Biochemist: The target is a DUF4440 domain-containing protein from Gammaproteobacteria, with this sequence: MSELTDFHLFWGTAMTVAEKKSASMEGESAEDFARKLYEEYVAQGAPKNKKKWLTERLDNEYLCMKDKPVWVGEPAWLYHQGHPMVFLHQFLVLPTAQHIKEEISLGETVYVFGSKHLVKRPTGDIWTDIYRMAVQTYEGETTTEIFK

The starting design is an 87-residue minibinder: SLTPLEEVAQFVRNLAPQGVSIRNAIRVLRRVRREESDPEIRRLLLQAIRQMSQQYRRAPANTIATVTLTDEDGRVITLRLPFEPEN

The predicted pose of the binder on its target:
């Protein structure tokens, strides 16, 4: 059991706090964010009340354009280059009569996220918009193959 | 100097006051186990993961988990731990 163990404990608390804010902190890009948070936490003297520090630190981190996401399954917040994306909107994809007859379910909820992306160029840096989607089935399973 | 049993028990006991849900505690245990090289510590971590996962599947709304760790010598530590609610 090593110093890496302290980070994993911190990340477990961070995940739990994020979930209470209708977000999540799972996956490789979210791990980068978790490591940045941990570095900040340690630099501030590793306050004893980890949950309180994280609750306050994440208070304005998971931004929504209008409404918070309503998750069918577990929250599946998207990240870009180690930063939470902004939740824009969600919509339901309803099955057609043909899909119902073929027993193909298209009852899926799509969650649209946006972020700024820095493009480094010789003539100067440019900020562009990027968009990504998470998809949850009626049963709450999130697919990563649709995520871009 | 702690034995592997005592090290794992102390780690699992320390999870509960961290403000971690049972689901996320299982995730923490799996990540720590993935990086652990000591085979006895890995085996004891797996015992905790399996027991907590079974309890979570049976009753996801419960916030208390019971973990019984048994080492190769037959020594046993039982932990009953309150975790953070999910909602």
């Amino acid at each position: 059991m090593s110093e890496l163990t302290d980070f994993h404990l911190f990340w477990g608390t961070a995940m739990t706090v994020a979930e209470k804010k209708s977000a999540s902190m799972e996956g490789e890009s979210a791990e980068d964010f978790a490591r940045k948070l941990y570095e900040e936490y340690v630099a501030q003297g590793a306050p004893k009340n980890k949950k309180k520090w994280l609750t306050e630190r994440l208070d304005n981190e998971y931004l929504c354009m209008k409404d918070k996401p309503v998750w069918v399954g577990e929250p599946a917040w998207l990240y870009h280059q180690g930063h939470p994306m902004v939740f824009l909107h969600q919509f339901l994809v309803l099955p057609t009569a043909q899909h119902i007859k073929e027993e193909i379910s298209l009852g899926e909820t799509v969650y649209v996220f946006g972020s700024k992306h820095l493009v480094k160029r010789p003539t100067g840096d440019i900020w562009t918009d990027i968009y990504r989607m998470a998809v949850q089935t009626y049963e709450g399973e999130t697919t990563t193959e649709i995520f871009k | 100097s702690l034995t592997p049993l005592e090290e794992v028990a102390q780690f699992v006991r320390n999870l509960a006051p961290q403000g971690v849900s049972i689901r996320n505690a299982i995730r923490v245990l799996r990540r720590v186990r993935r990086e652990e090289s000591d085979p006895e510590i890995r085996r004891l971590l797996l015992q905790a993961i399996r027991q907590m996962s079974q309890q979570y599947r049976r009753a996801p709304a419960n916030t208390i988990a019971t973990v019984t760790l048994t080492d190769e010598d037959g020594r046993v530590i039982t932990l009953r731990l309150p975790f953070e609610p999910e909602n």

Where do they meet?

Structural biologist: Mostly along the target helix running through H8 to K20. Binder helix 1 lays F11 and L15 against target L9, and the following loop crosses target G12, T13 and T16. Binder helix 2 covers target H8, W11 and M15 and points arginines at the acidic E19, E26 and E74. Binder E84 pairs with target K20 and K51. All structures and effects on binding here are computed, not measured, and reflect how a prediction model rates the interface.

Biochemist: What does V32Q, in binder helix 2, do?

Structural biologist: The predicted effect is strongly negative. Valine rests against target M1 and H8, whereas the variant cannot be placed reliably on the target. A longer, polar side chain probably fits this spot poorly.

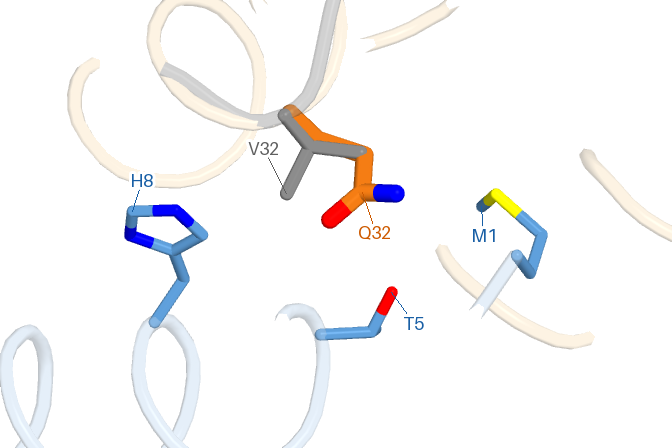
V32Q laid onto the parent's pose, with the old side chain gray, the new one orange and target M1, T5 and H8 blue. Dashes in these pictures mark polar contacts in a single prediction; a bond that most other predictions lack is treated as absent in the text.

Biochemist: And E36R, in the loop after helix 2?

Structural biologist: It scores level with the parent, the best design so far, and is not kept. Glutamate only grazes target M1, and arginine finds no lasting partner. Elsewhere, binder R31 trades target M15 for a salt bridge with target E31, which also comes near the like charge of binder E35.

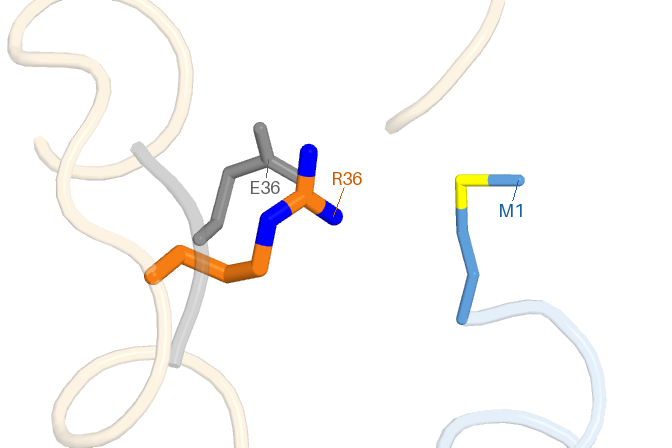
E36R beside target M1.

Biochemist: What about R31F, in helix 2?

Structural biologist: Predicted affinity is about the same, so the parent stays. Arginine lies against target H8, W11 and M15 and pairs with E26; phenylalanine keeps only W11. Among other shifts, binder R27 takes over the salt bridge to target E26, which may offset the loss.

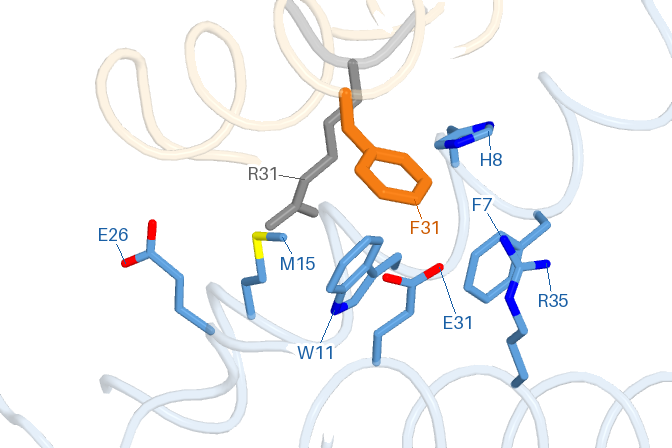
R31F with target H8, W11, M15, E26 and E31.

Biochemist: How does R23N, early in helix 2, fare?

Structural biologist: The predicted effect is neutral, and arginine stays. Its salt bridges to target E19 and E74 give way to a glancing contact with E74, so they seem to contribute little overall.

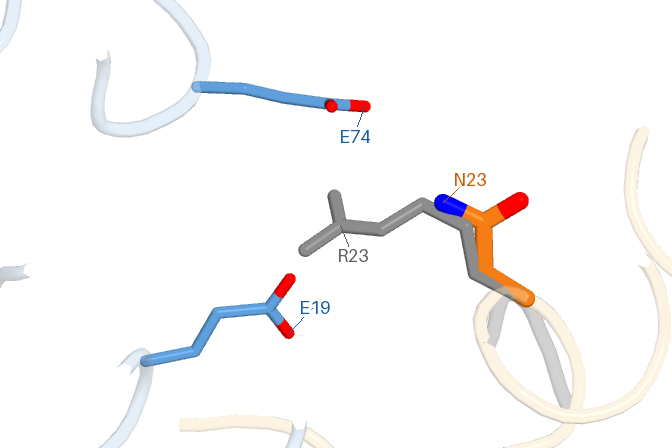
R23N with target E19 and E74.

Biochemist: And V20A, in the loop between helices 1 and 2?

Structural biologist: The modelled interface deteriorates. Valine covers target G12 and T13, while alanine reaches only G12. Glycine has no side chain and leaves a hollow on a helix, which valine probably fills better. Binder helix 1 gains some packing, but binder R31 loses target M15 and E26.

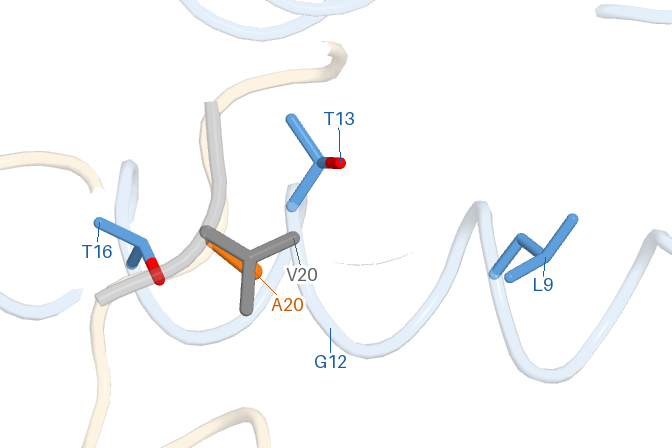
V20A with target L9, G12, T13 and T16.

Biochemist: What happens with R31Y?

Structural biologist: It scores above the parent and replaces it. Tyrosine retains target H8 and W11, gives up M15 and E26, and both touches and hydrogen-bonds to target E31. Phenylalanine brings no gain here, so the hydroxyl plausibly makes the difference, though other contacts shift too, including binder F11 reaching target H8.

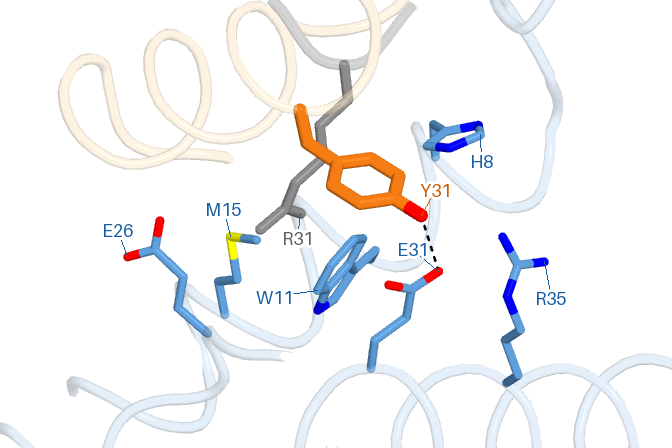
R31Y with target H8, W11, M15, E26 and E31.

Biochemist: What about Q18D, at the end of helix 1?

Structural biologist: Predicted affinity is higher, and the mutation joins R31Y in the parent. The backbone hydrogen bond to target T13 persists, while glutamine's hydrogen bond to target K50 becomes a salt bridge with added packing. A negative charge likely suits that lysine better than a neutral amide.

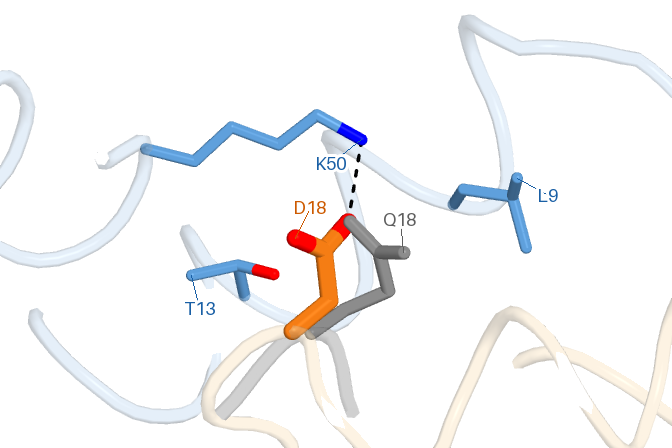
Q18D with target L9, T13 and K50.

Biochemist: And N24L, in helix 2?

Structural biologist: This variant scores far below the parent. Asparagine sits against target M15 and hydrogen-bonds to T16 and E19; with leucine, no dependable binding geometry emerges. Leucine is similar in size but cannot make those bonds, so it may leave polar target groups covered and unpaired.

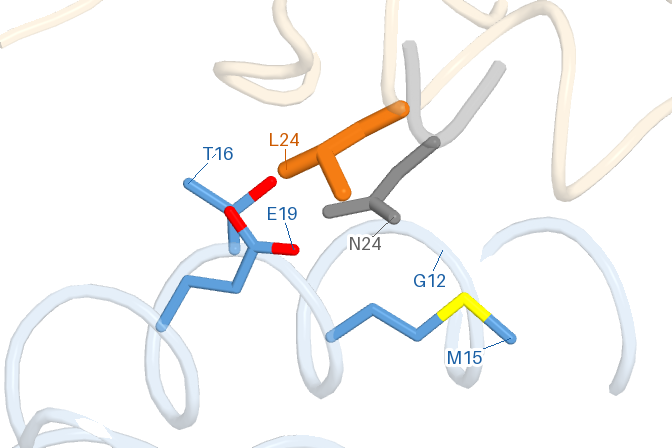
N24L with target G12, M15, T16 and E19.

Biochemist: How does V32F compare with the parent?

Structural biologist: Predicted affinity is much lower. In this parent, valine nestles among target E3, L4 and H8. Phenylalanine meets T5 and H8 instead, while binder F11 loses target L4, and binder E35 and E36 lose target E3. The ring seems to displace the target's N-terminal segment. Together with V32Q, this suggests limited room, whatever the polarity.

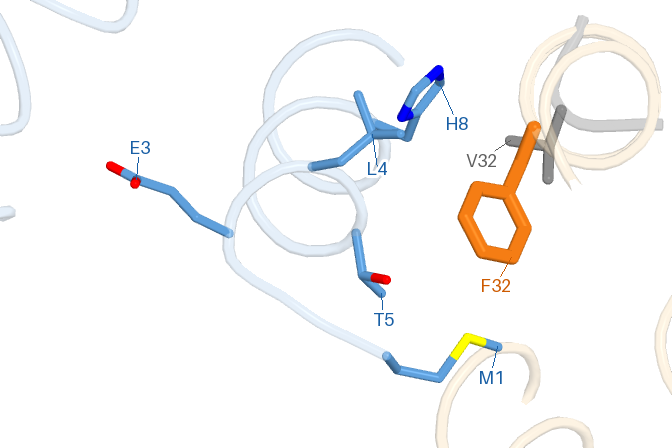
V32F with target M1, E3, L4, T5 and H8.

Biochemist: What does R27W, in the middle of helix 2, do?

Structural biologist: Its predicted effect is negative. Arginine forms salt bridges with target E19, E26 and E74, whereas tryptophan lies against target W11, M15, E26 and G27. The new packing apparently does not make up for putting a bulky, largely nonpolar ring beside an acidic patch.

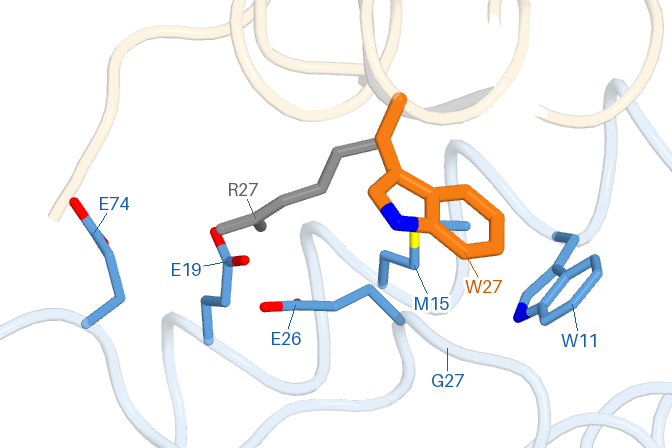
R27W with target W11, M15, E19, E26, G27 and E74.

Biochemist: And S37G, in the loop after helix 2?

Structural biologist: The modelled interface is essentially unchanged, and serine stays. Neither residue holds a contact with the target, so there is little to gain or lose directly.

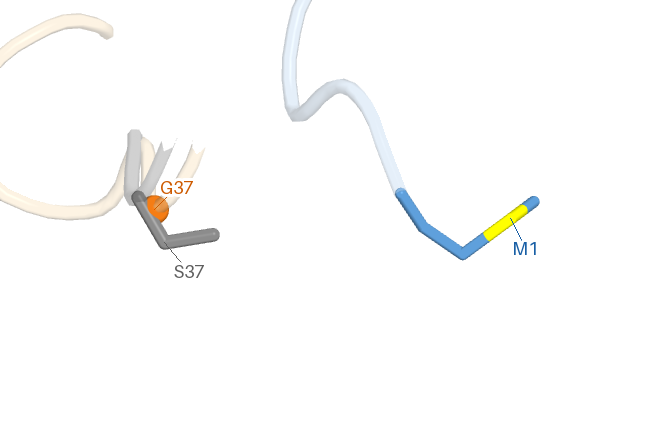
S37G with target M1.

Biochemist: What about R27Q?

Structural biologist: It scores about even with the parent and is not adopted. Glutamine loses the salt bridges but still leans on target E26. The positive charge therefore looks dispensable, and tryptophan's penalty more likely comes from its bulk or nonpolar character.

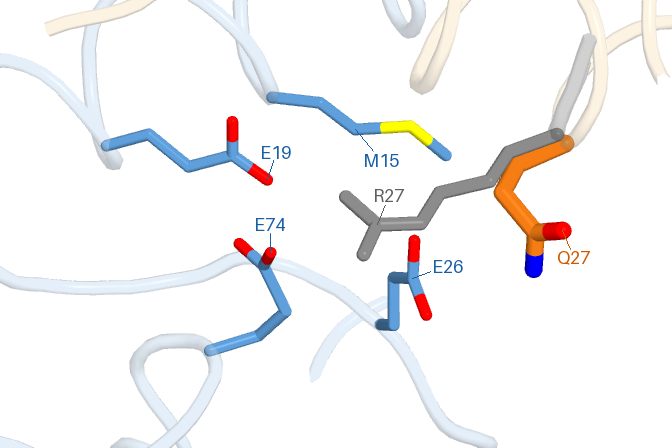
R27Q with target M15, E19, E26 and E74.

Biochemist: How does D18I fare?

Structural biologist: The modelled interface deteriorates sharply. Isoleucine keeps the backbone bond to target T13 but leaves K50 for L9 and G12. The adjoining binder loop also loses contacts, V20 with target T13 and S21 with target T16. Both glutamine and aspartate engage target K50, so a polar link there may help seat this loop.

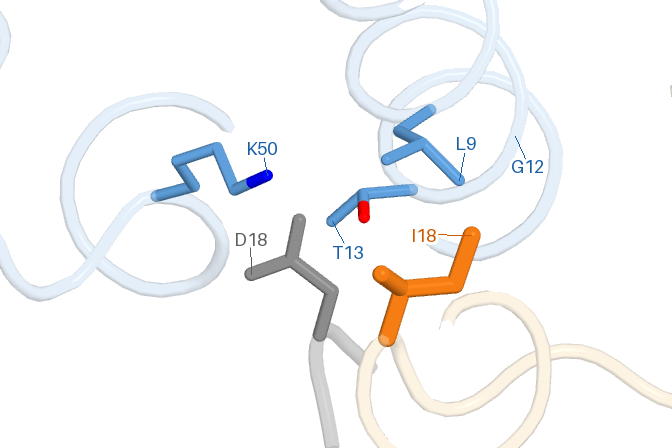
D18I with target L9, G12, T13 and K50.

Biochemist: And P17E, near the end of helix 1?

Structural biologist: The predicted effect is positive, and this variant becomes the parent. Neither residue touches the target consistently, so contacts do not explain it. Removing proline may favor the helix, or the charge may complement target lysines at a distance, but both ideas are conjecture.

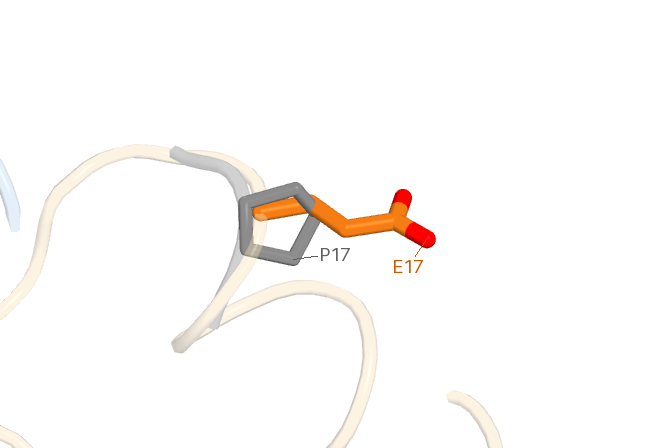
P17E, with no target residue close enough to draw.

Biochemist: What happens with E35P, at the end of helix 2?

Structural biologist: Predicted affinity hardly moves, and glutamate stays. Both residues rest against target E3. Proline often disrupts helices, but may be tolerated where this one is already ending.

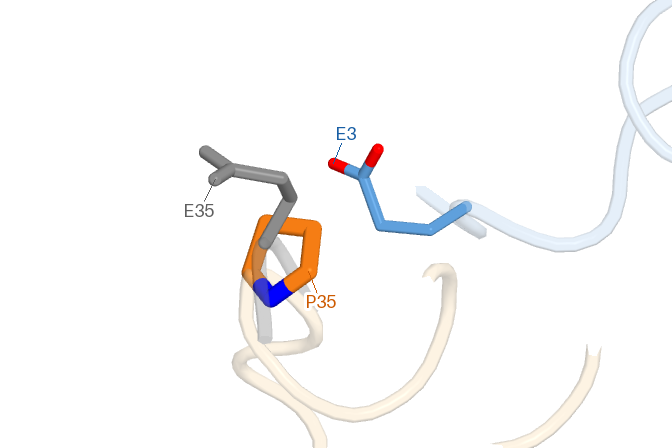
E35P beside target E3.

Biochemist: What about V8L, in helix 1?

Structural biologist: It roughly ties with the parent and is not carried forward. Leucine turns valine's faint contact with target L4 into real packing, but L45 in binder helix 3 loses that same residue. One contact may simply replace the other.

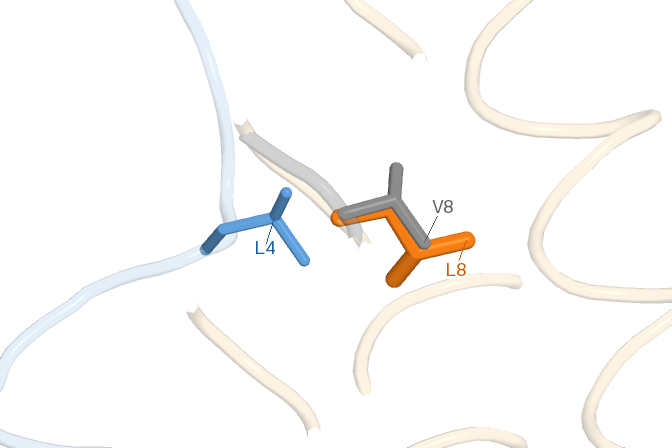
V8L beside target L4.

Biochemist: And L15K, also in helix 1?

Structural biologist: Predicted affinity is far lower. Leucine makes a hydrophobic contact with target L9, and the lysine variant has no trustworthy placement. Burying a charge against that nonpolar surface is the likely cost.

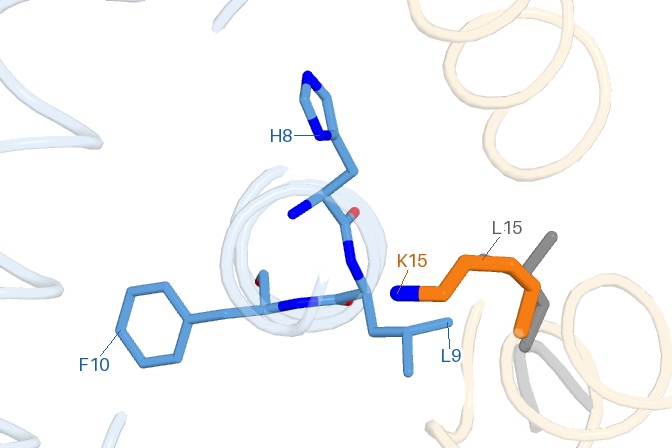
L15K laid onto the parent's pose, with target H8, L9 and F10.

Biochemist: Which design comes out best overall?

Structural biologist: P17E/Q18D/R31Y, which scores far above the starting design and has a confidently predicted interface: SLTPLEEVAQFVRNLAEDGVSIRNAIRVLRYVRREESDPEIRRLLLQAIRQMSQQYRRAPANTIATVTLTDEDGRVITLRLPFEPEN

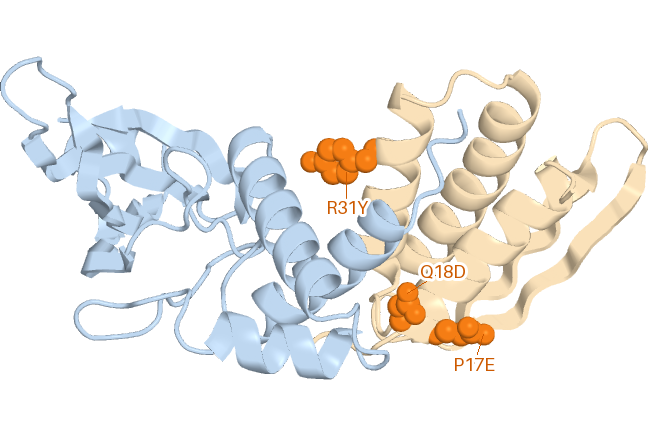
The final complex, with the target pale blue, the binder pale orange and the P17E/Q18D/R31Y side chains as orange spheres.

Biochemist: So what does this target want from a binder?

Structural biologist: The predictions favor a closely fitted nonpolar face: binder L15 on target L9, binder V20 over target G12 and T13, and a compact binder V32 among target E3, L4 and H8. Beside it, they favor binder N24 hydrogen-bonding to target T16 and E19, and aspartate at binder position 18 facing target K50.

Tyrosine is preferred at binder position 31, against target W11, although its hydrogen bond to target E31 is absent from the final model, leaving the reason uncertain. Glutamate is preferred to proline at binder position 17 without any steady contact. Binder F11, V28 and E84 also sit in the interface, but no variant tests them.

The predictions disfavor larger side chains at binder position 32, lysine at 15, nonpolar replacements at 18 or 24, trimming 20 to alanine, and tryptophan at 27. The salt bridges of binder R23 or R27 can be given up, one residue at a time, at little predicted cost.